Side-chain recognition between a minibinder and a ChrR-like cupin

The target, a bacterial ChrR-like cupin domain-containing protein: MAMQNILPINPQLMDTMVRAEDAEWIPQPLDPQKAFIKVLYTGAESGRWAVHFRWLKGFVAPPHKHLSASHTFILKGKLQVRDGTLNTGDYIYEPNGMIHGATTALEDTEYLFICDGPVLFFDDTGFNAYLGWEELRRLQAGHAAAKKAAAKAAKPAPAKARAPAKAPARKSKAA

The starting binder, 68 residues long: MDKEVMDMLNAVVEVYKDYLKGLPGRDFSDRAIHIYAANLLHVDGFVTKDEYEELIKYADEKFPGQPR

The site has two main parts: a target helix running through Glu135 to Ala153, and a proline-rich target loop around Pro27 to Gln33. The binder's first helix lies along the target helix, while its second helix reaches both parts. All structures and outcomes here are computed by a model, and none is measured in a laboratory. Each design changes binder residues in the reference, the best design so far, which at first is the starting binder.

1. Phe28 to Tyr is combined with Leu40 to Phe. Phe28, in a loop, rests on target Pro29, and Leu40, in the second helix, meets target His143, Ala146 and Lys147. Predicted affinity increases greatly, and this design becomes the reference. Both new side chains keep the same partners. The larger ring at position 40 may fill the space against the target helix better, but the two changes cannot be credited separately.

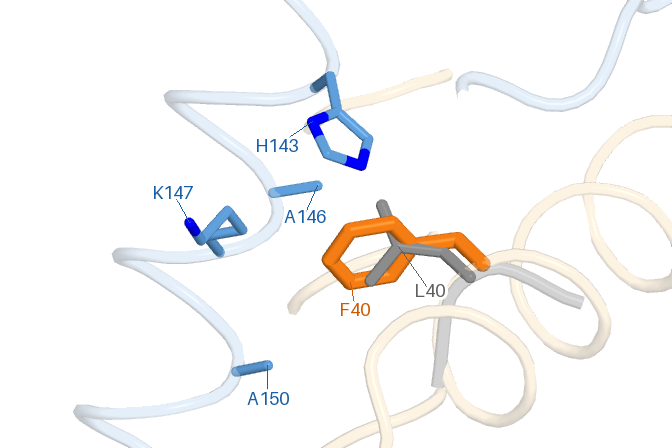
Leu40 to Phe, with the old side chain gray, the new one orange, and target His143, Ala146, Lys147 and Ala150 blue. Dashes in these pictures mark polar contacts in a single prediction; the text counts only contacts that most of the models share.

2. The second helix takes Arg31 to Lys and Asp44 to Glu. Arg31 has no lasting target contact, while Asp44 hydrogen-bonds to target His143 near the like-charged target Glu24. Predicted affinity is essentially unchanged, and the reference stays. Glu44 retains both the bond and the acidic neighbor, so the balance of attraction and repulsion probably persists.

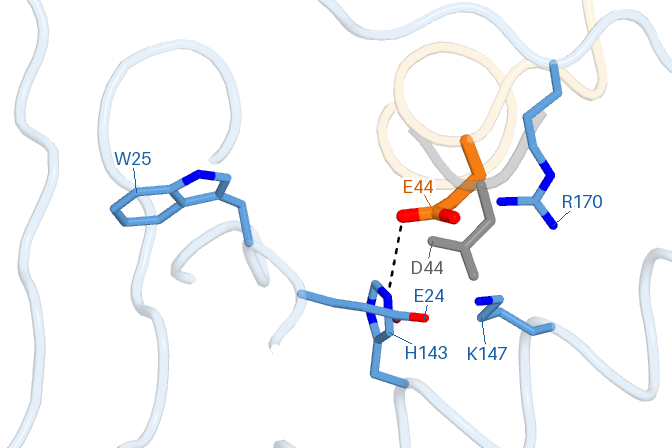
Asp44 to Glu, with target Glu24, His143 and Lys147.

3. The changes are Tyr16 to Phe and Tyr36 to Leu. Tyr16, in the first helix, covers target Gly142 and Ala146. Tyr36, in the second, lies against target Pro27, Pro29 and Pro32 and hydrogen-bonds to the Pro27 backbone. By the model, this design is far less likely to bind. Phe16 loses target Gly142, and Leu36 loses target Pro27 altogether. Either loss could be responsible.

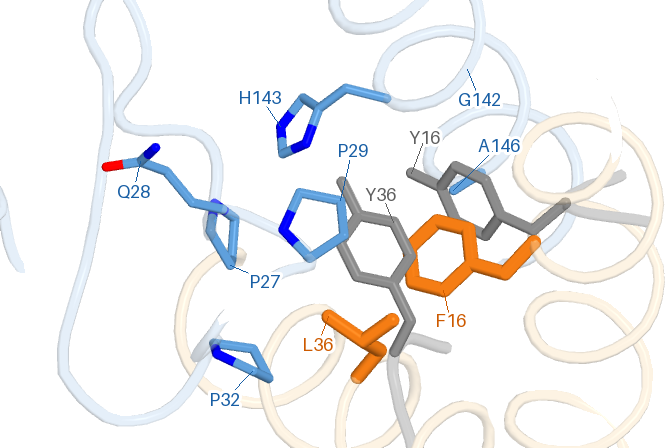
Tyr36 to Leu and Tyr16 to Phe, with target Pro27, Pro29, Pro32, Gly142 and Ala146.

4. Tyr36 to Met and Asp44 to Val replace the hydrogen-bond partners of target Pro27 and His143, respectively. Predicted affinity decreases. Met36 still meets target Pro29 and Pro32, but Val44 only grazes target His143. Both hydrogen bonds are gone, and nonpolar contact apparently does not compensate.

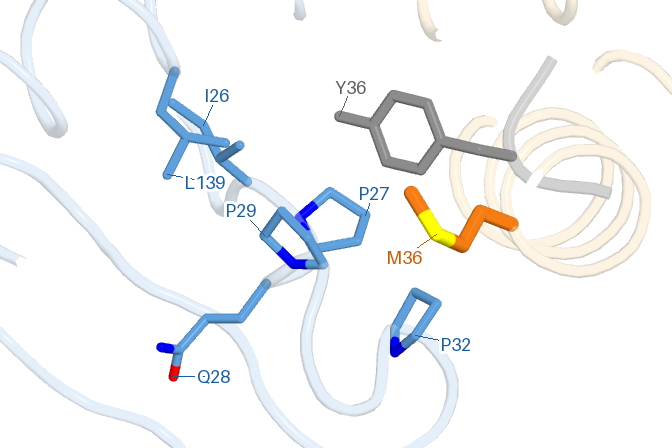
Tyr36 to Met, beside target Pro27, Pro29 and Pro32.

5. Tyr19 to Trp is paired with Gly45 to Ser. Tyr19, in the first helix, sits on target Ala141, Gly142 and Ala145, and its backbone bonds to target Arg138. Gly45, in a loop, has no regular target partner. The model rates the design much less likely to bind. Trp19 leaves the two alanines and reaches target Pro29 and Leu139, while Ser45 stays off the target. The indole may be too large for the shallow patch, though losing a flexible glycine could also strain the loop.

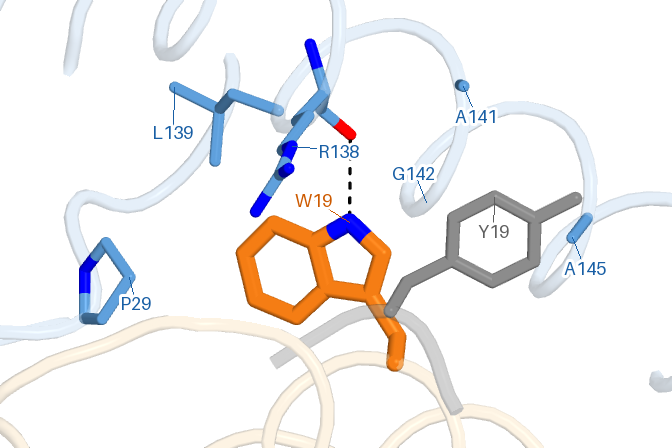
Tyr19 to Trp, among target Pro29, Arg138, Leu139, Ala141, Gly142 and Ala145.

6. Lys21 to Pro alters a first-helix residue with no stable target contact, and Tyr36 to Leu replaces the ring on the target's three prolines. Predicted affinity decreases relative to the reference. Pro21 gains no partner, and Leu36 touches only target Pro32. Reduced contact with the loop is a plausible cause, although proline can also disturb a helix.

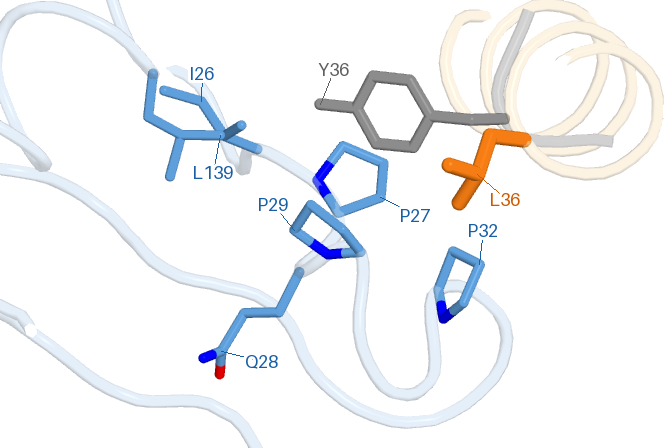
Tyr36 to Leu, beside target Pro27, Pro29 and Pro32.

7. Glu4 to Met, at a first-helix position touching target Ala154, accompanies Tyr36 to Leu at the target's proline-rich loop. A large decrease in predicted affinity follows. Met4 keeps its partner, whereas Leu36 again holds only target Pro32. This suggests position 36 as the cause, though the contacts do not explain why the penalty exceeds that of design 6.

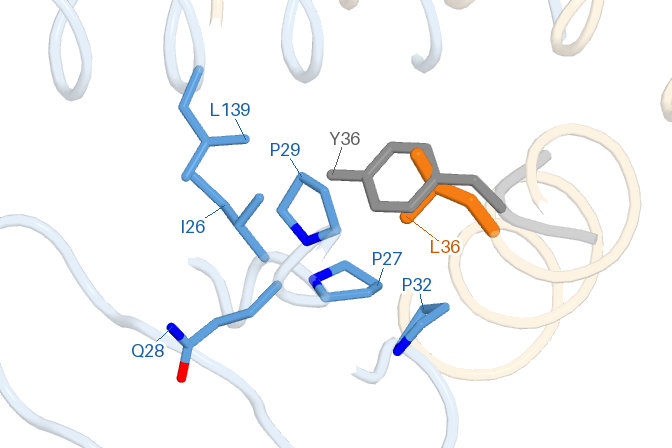
Tyr36 to Leu, with target Pro27, Gln28, Pro29 and Pro32.

8. Asp44 to Glu is made alone, where the aspartate bonds to target His143 close to target Glu24. The design is about as likely to bind as the reference, by the model, and is not carried forward. Glu44 reproduces both interactions, so the position seems to tolerate an acid of either length.

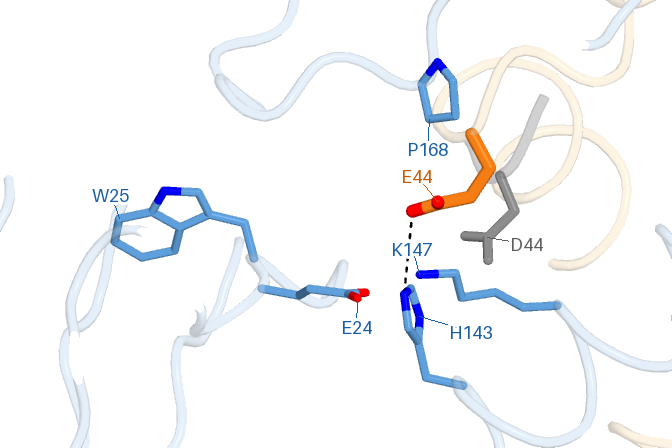
Asp44 to Glu, with target Glu24, Trp25, His143 and Lys147.

9. Tyr36 to Lys is the sole change, at the residue that spans target Pro27, Pro29 and Pro32. Predicted affinity decreases sharply. Lys36 bonds to the backbone of target Pro29 but gives up the Pro27 bond and the close fit against all three rings. Aromatic faces pair well with proline rings, and a flexible, charged chain is probably a poor substitute even when it finds a hydrogen bond.

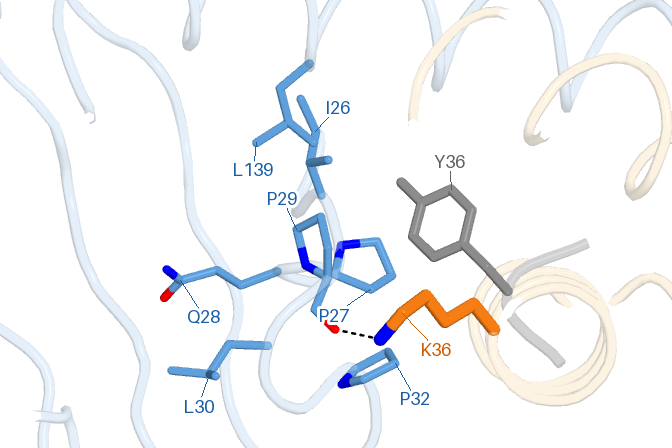
Tyr36 to Lys, beside target Pro27, Pro29, Leu30 and Pro32.

10. Pro24 to Glu comes with Tyr36 to Ser. Pro24, in a loop, contacts target Tyr130 and Glu135, while Tyr36 lies on the target prolines. This design is far less likely to bind, by the model. Glu24 adds a backbone-to-backbone bond with target Tyr130 and contact with target Leu131, but Ser36 scarcely reaches the prolines. The missing ring probably outweighs any gain, although an acid near target Glu135 may carry its own cost.

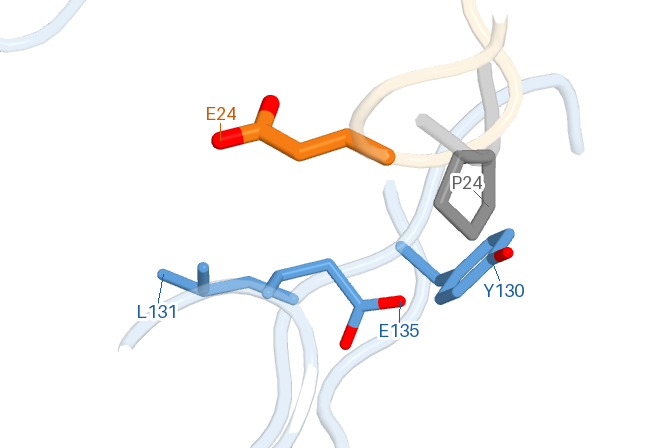
Pro24 to Glu, with target Tyr130, Leu131 and Glu135.

11. Met8 to Arg is joined by Lys49 to His. Met8, in the first helix, touches target Ala153 and Ala154, and Lys49, in the third, has no lasting target contact. Predicted affinity increases, making this the new reference. Arg8 keeps only target Ala154, His49 stays off the target, and binder Phe46 gains contact with target Lys147. These small shifts do not explain the gain or show which change produces it.

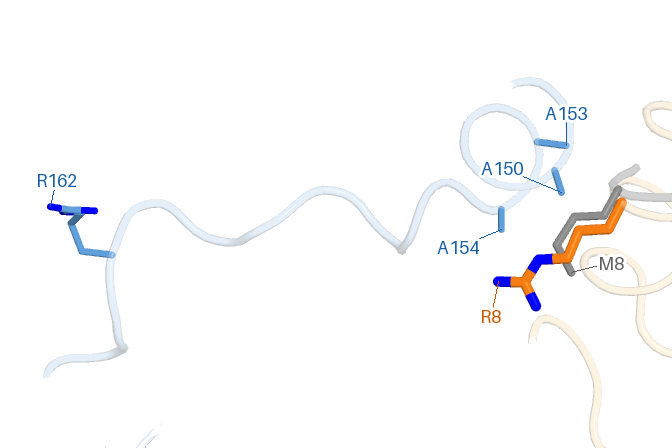
Met8 to Arg, with target Ala150, Ala153 and Ala154.

12. Tyr16 to Asn replaces the ring over target Gly142 and Ala146. By the model, the design is much less likely to bind. Asn16 only brushes target Ala146, and the backbones of binder Asp18 and Tyr19 lose their bonds to target Arg138. Glycine and alanine leave a hollow on a helix surface, which a short polar side chain probably cannot fill.

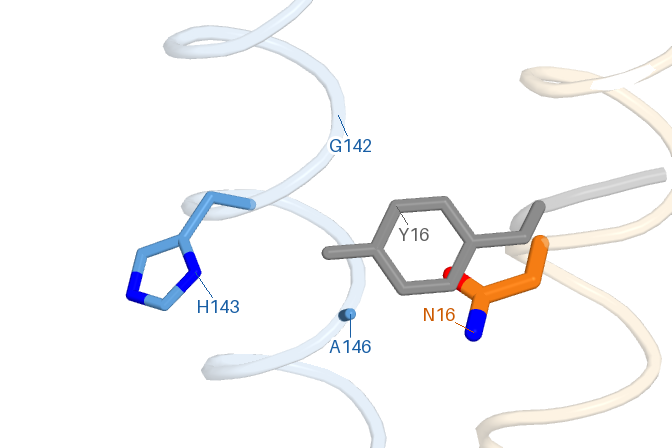
Tyr16 to Asn, with target Gly142, His143 and Ala146.

13. Leu20 to Ala and Phe40 to Gln are made together. Leu20, in the first helix, touches target Pro29, and Phe40 lies on target His143, Ala146 and Lys147. Predicted affinity decreases. Ala20 no longer reaches the target. Gln40 bonds to target His143 and meets target Pro27, but leaves Ala146 and Lys147. Lost hydrophobic contact at either position may cost more than the new bond returns.

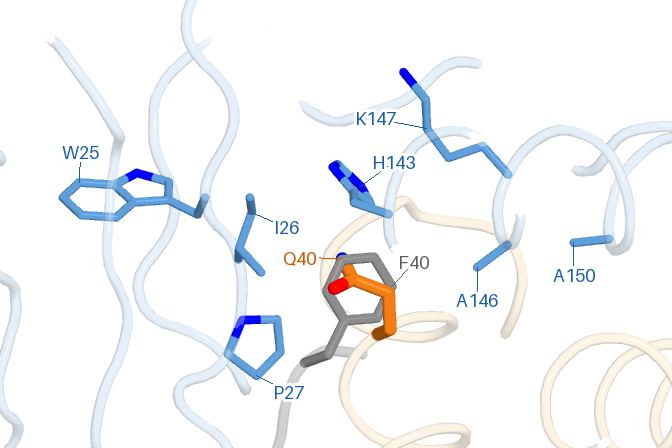
Phe40 to Gln, among target Pro27, His143, Ala146 and Lys147.

14. Tyr36 to Val and Asp44 to Ser alter the residues bonded to the target's Pro27 backbone and His143. The model finds this design far less likely to bind. Val36 keeps target Pro29 and Pro32 without Pro27, and Ser44 makes only marginal contact with target His143. As in design 4, losing both hydrogen bonds and the ring is the likely cause.

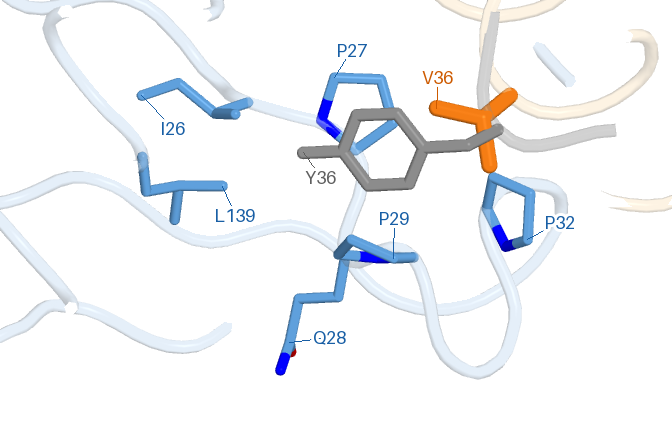
Tyr36 to Val, beside target Pro27, Pro29 and Pro32.

15. Asn39 to Ser changes a second-helix residue that touches target Pro27, Pro32 and Gln33 in the reference. The design is more likely to bind, by the model, and becomes the reference. Ser39 keeps both prolines and hydrogen-bonds to the backbone of target Pro32. Elsewhere, binder Arg8 gains a bond to the backbone of target Ala150. The shorter side chain may let the helix settle more comfortably against the loop.

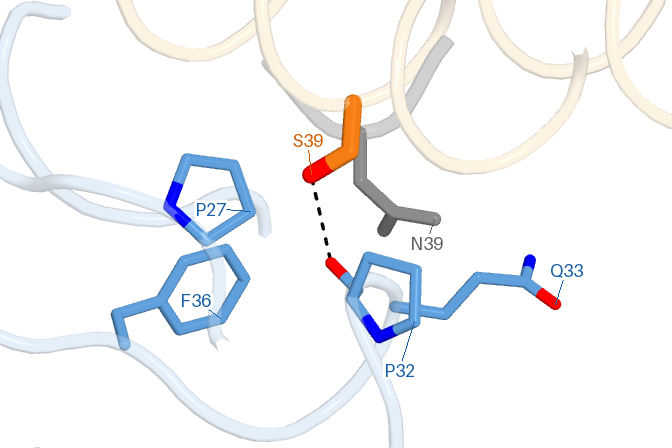
Asn39 to Ser, with target Pro27, Pro32, Gln33 and Phe36.

Design 15 is the best overall, with a predicted affinity far above that of the starting binder and a confidently modelled interface. It carries Met8 to Arg, Phe28 to Tyr, Asn39 to Ser, Leu40 to Phe and Lys49 to His.

Its sequence: MDKEVMDRLNAVVEVYKDYLKGLPGRDYSDRAIHIYAASFLHVDGFVTHDEYEELIKYADEKFPGQPR

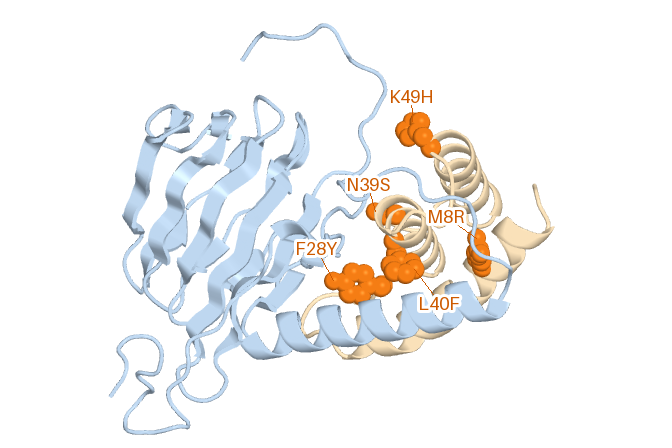
The final complex, with the target pale blue, the binder pale orange, and side chains that differ from the start as orange spheres.

Against this target, the predictions favor aromatic rings laid over prolines and small helix residues. At the target loop, they favor tyrosine at binder position 36, which combines contact with the prolines and a bond to the Pro27 backbone. Every design lacking it has lower predicted affinity, though only lysine is tested alone. Nearby, at binder position 39, the small hydroxyl side chain of serine is preferred to asparagine.

Along the target helix, the predictions favor binder Tyr16 over target Gly142 and Ala146. Paired changes give less direct support to binder Tyr19 and Phe40 on that helix, and to Leu20 and Tyr28 at target Pro29. Binder position 44 accepts either acid as a partner for target His143, while binder Arg8 and His49 are supported only as a pair.

The predictions discourage aliphatic, small or charged residues at binder position 36, a short polar residue at 16 and, more tentatively, tryptophan at 19 or glutamine at 40. Every design with decreased predicted affinity also loses the bond from the binder's Asp18 backbone to target Arg138, suggesting that a local change can unseat the first helix. Above all, the predictions disfavor trading a well-seated ring for a new hydrogen bond.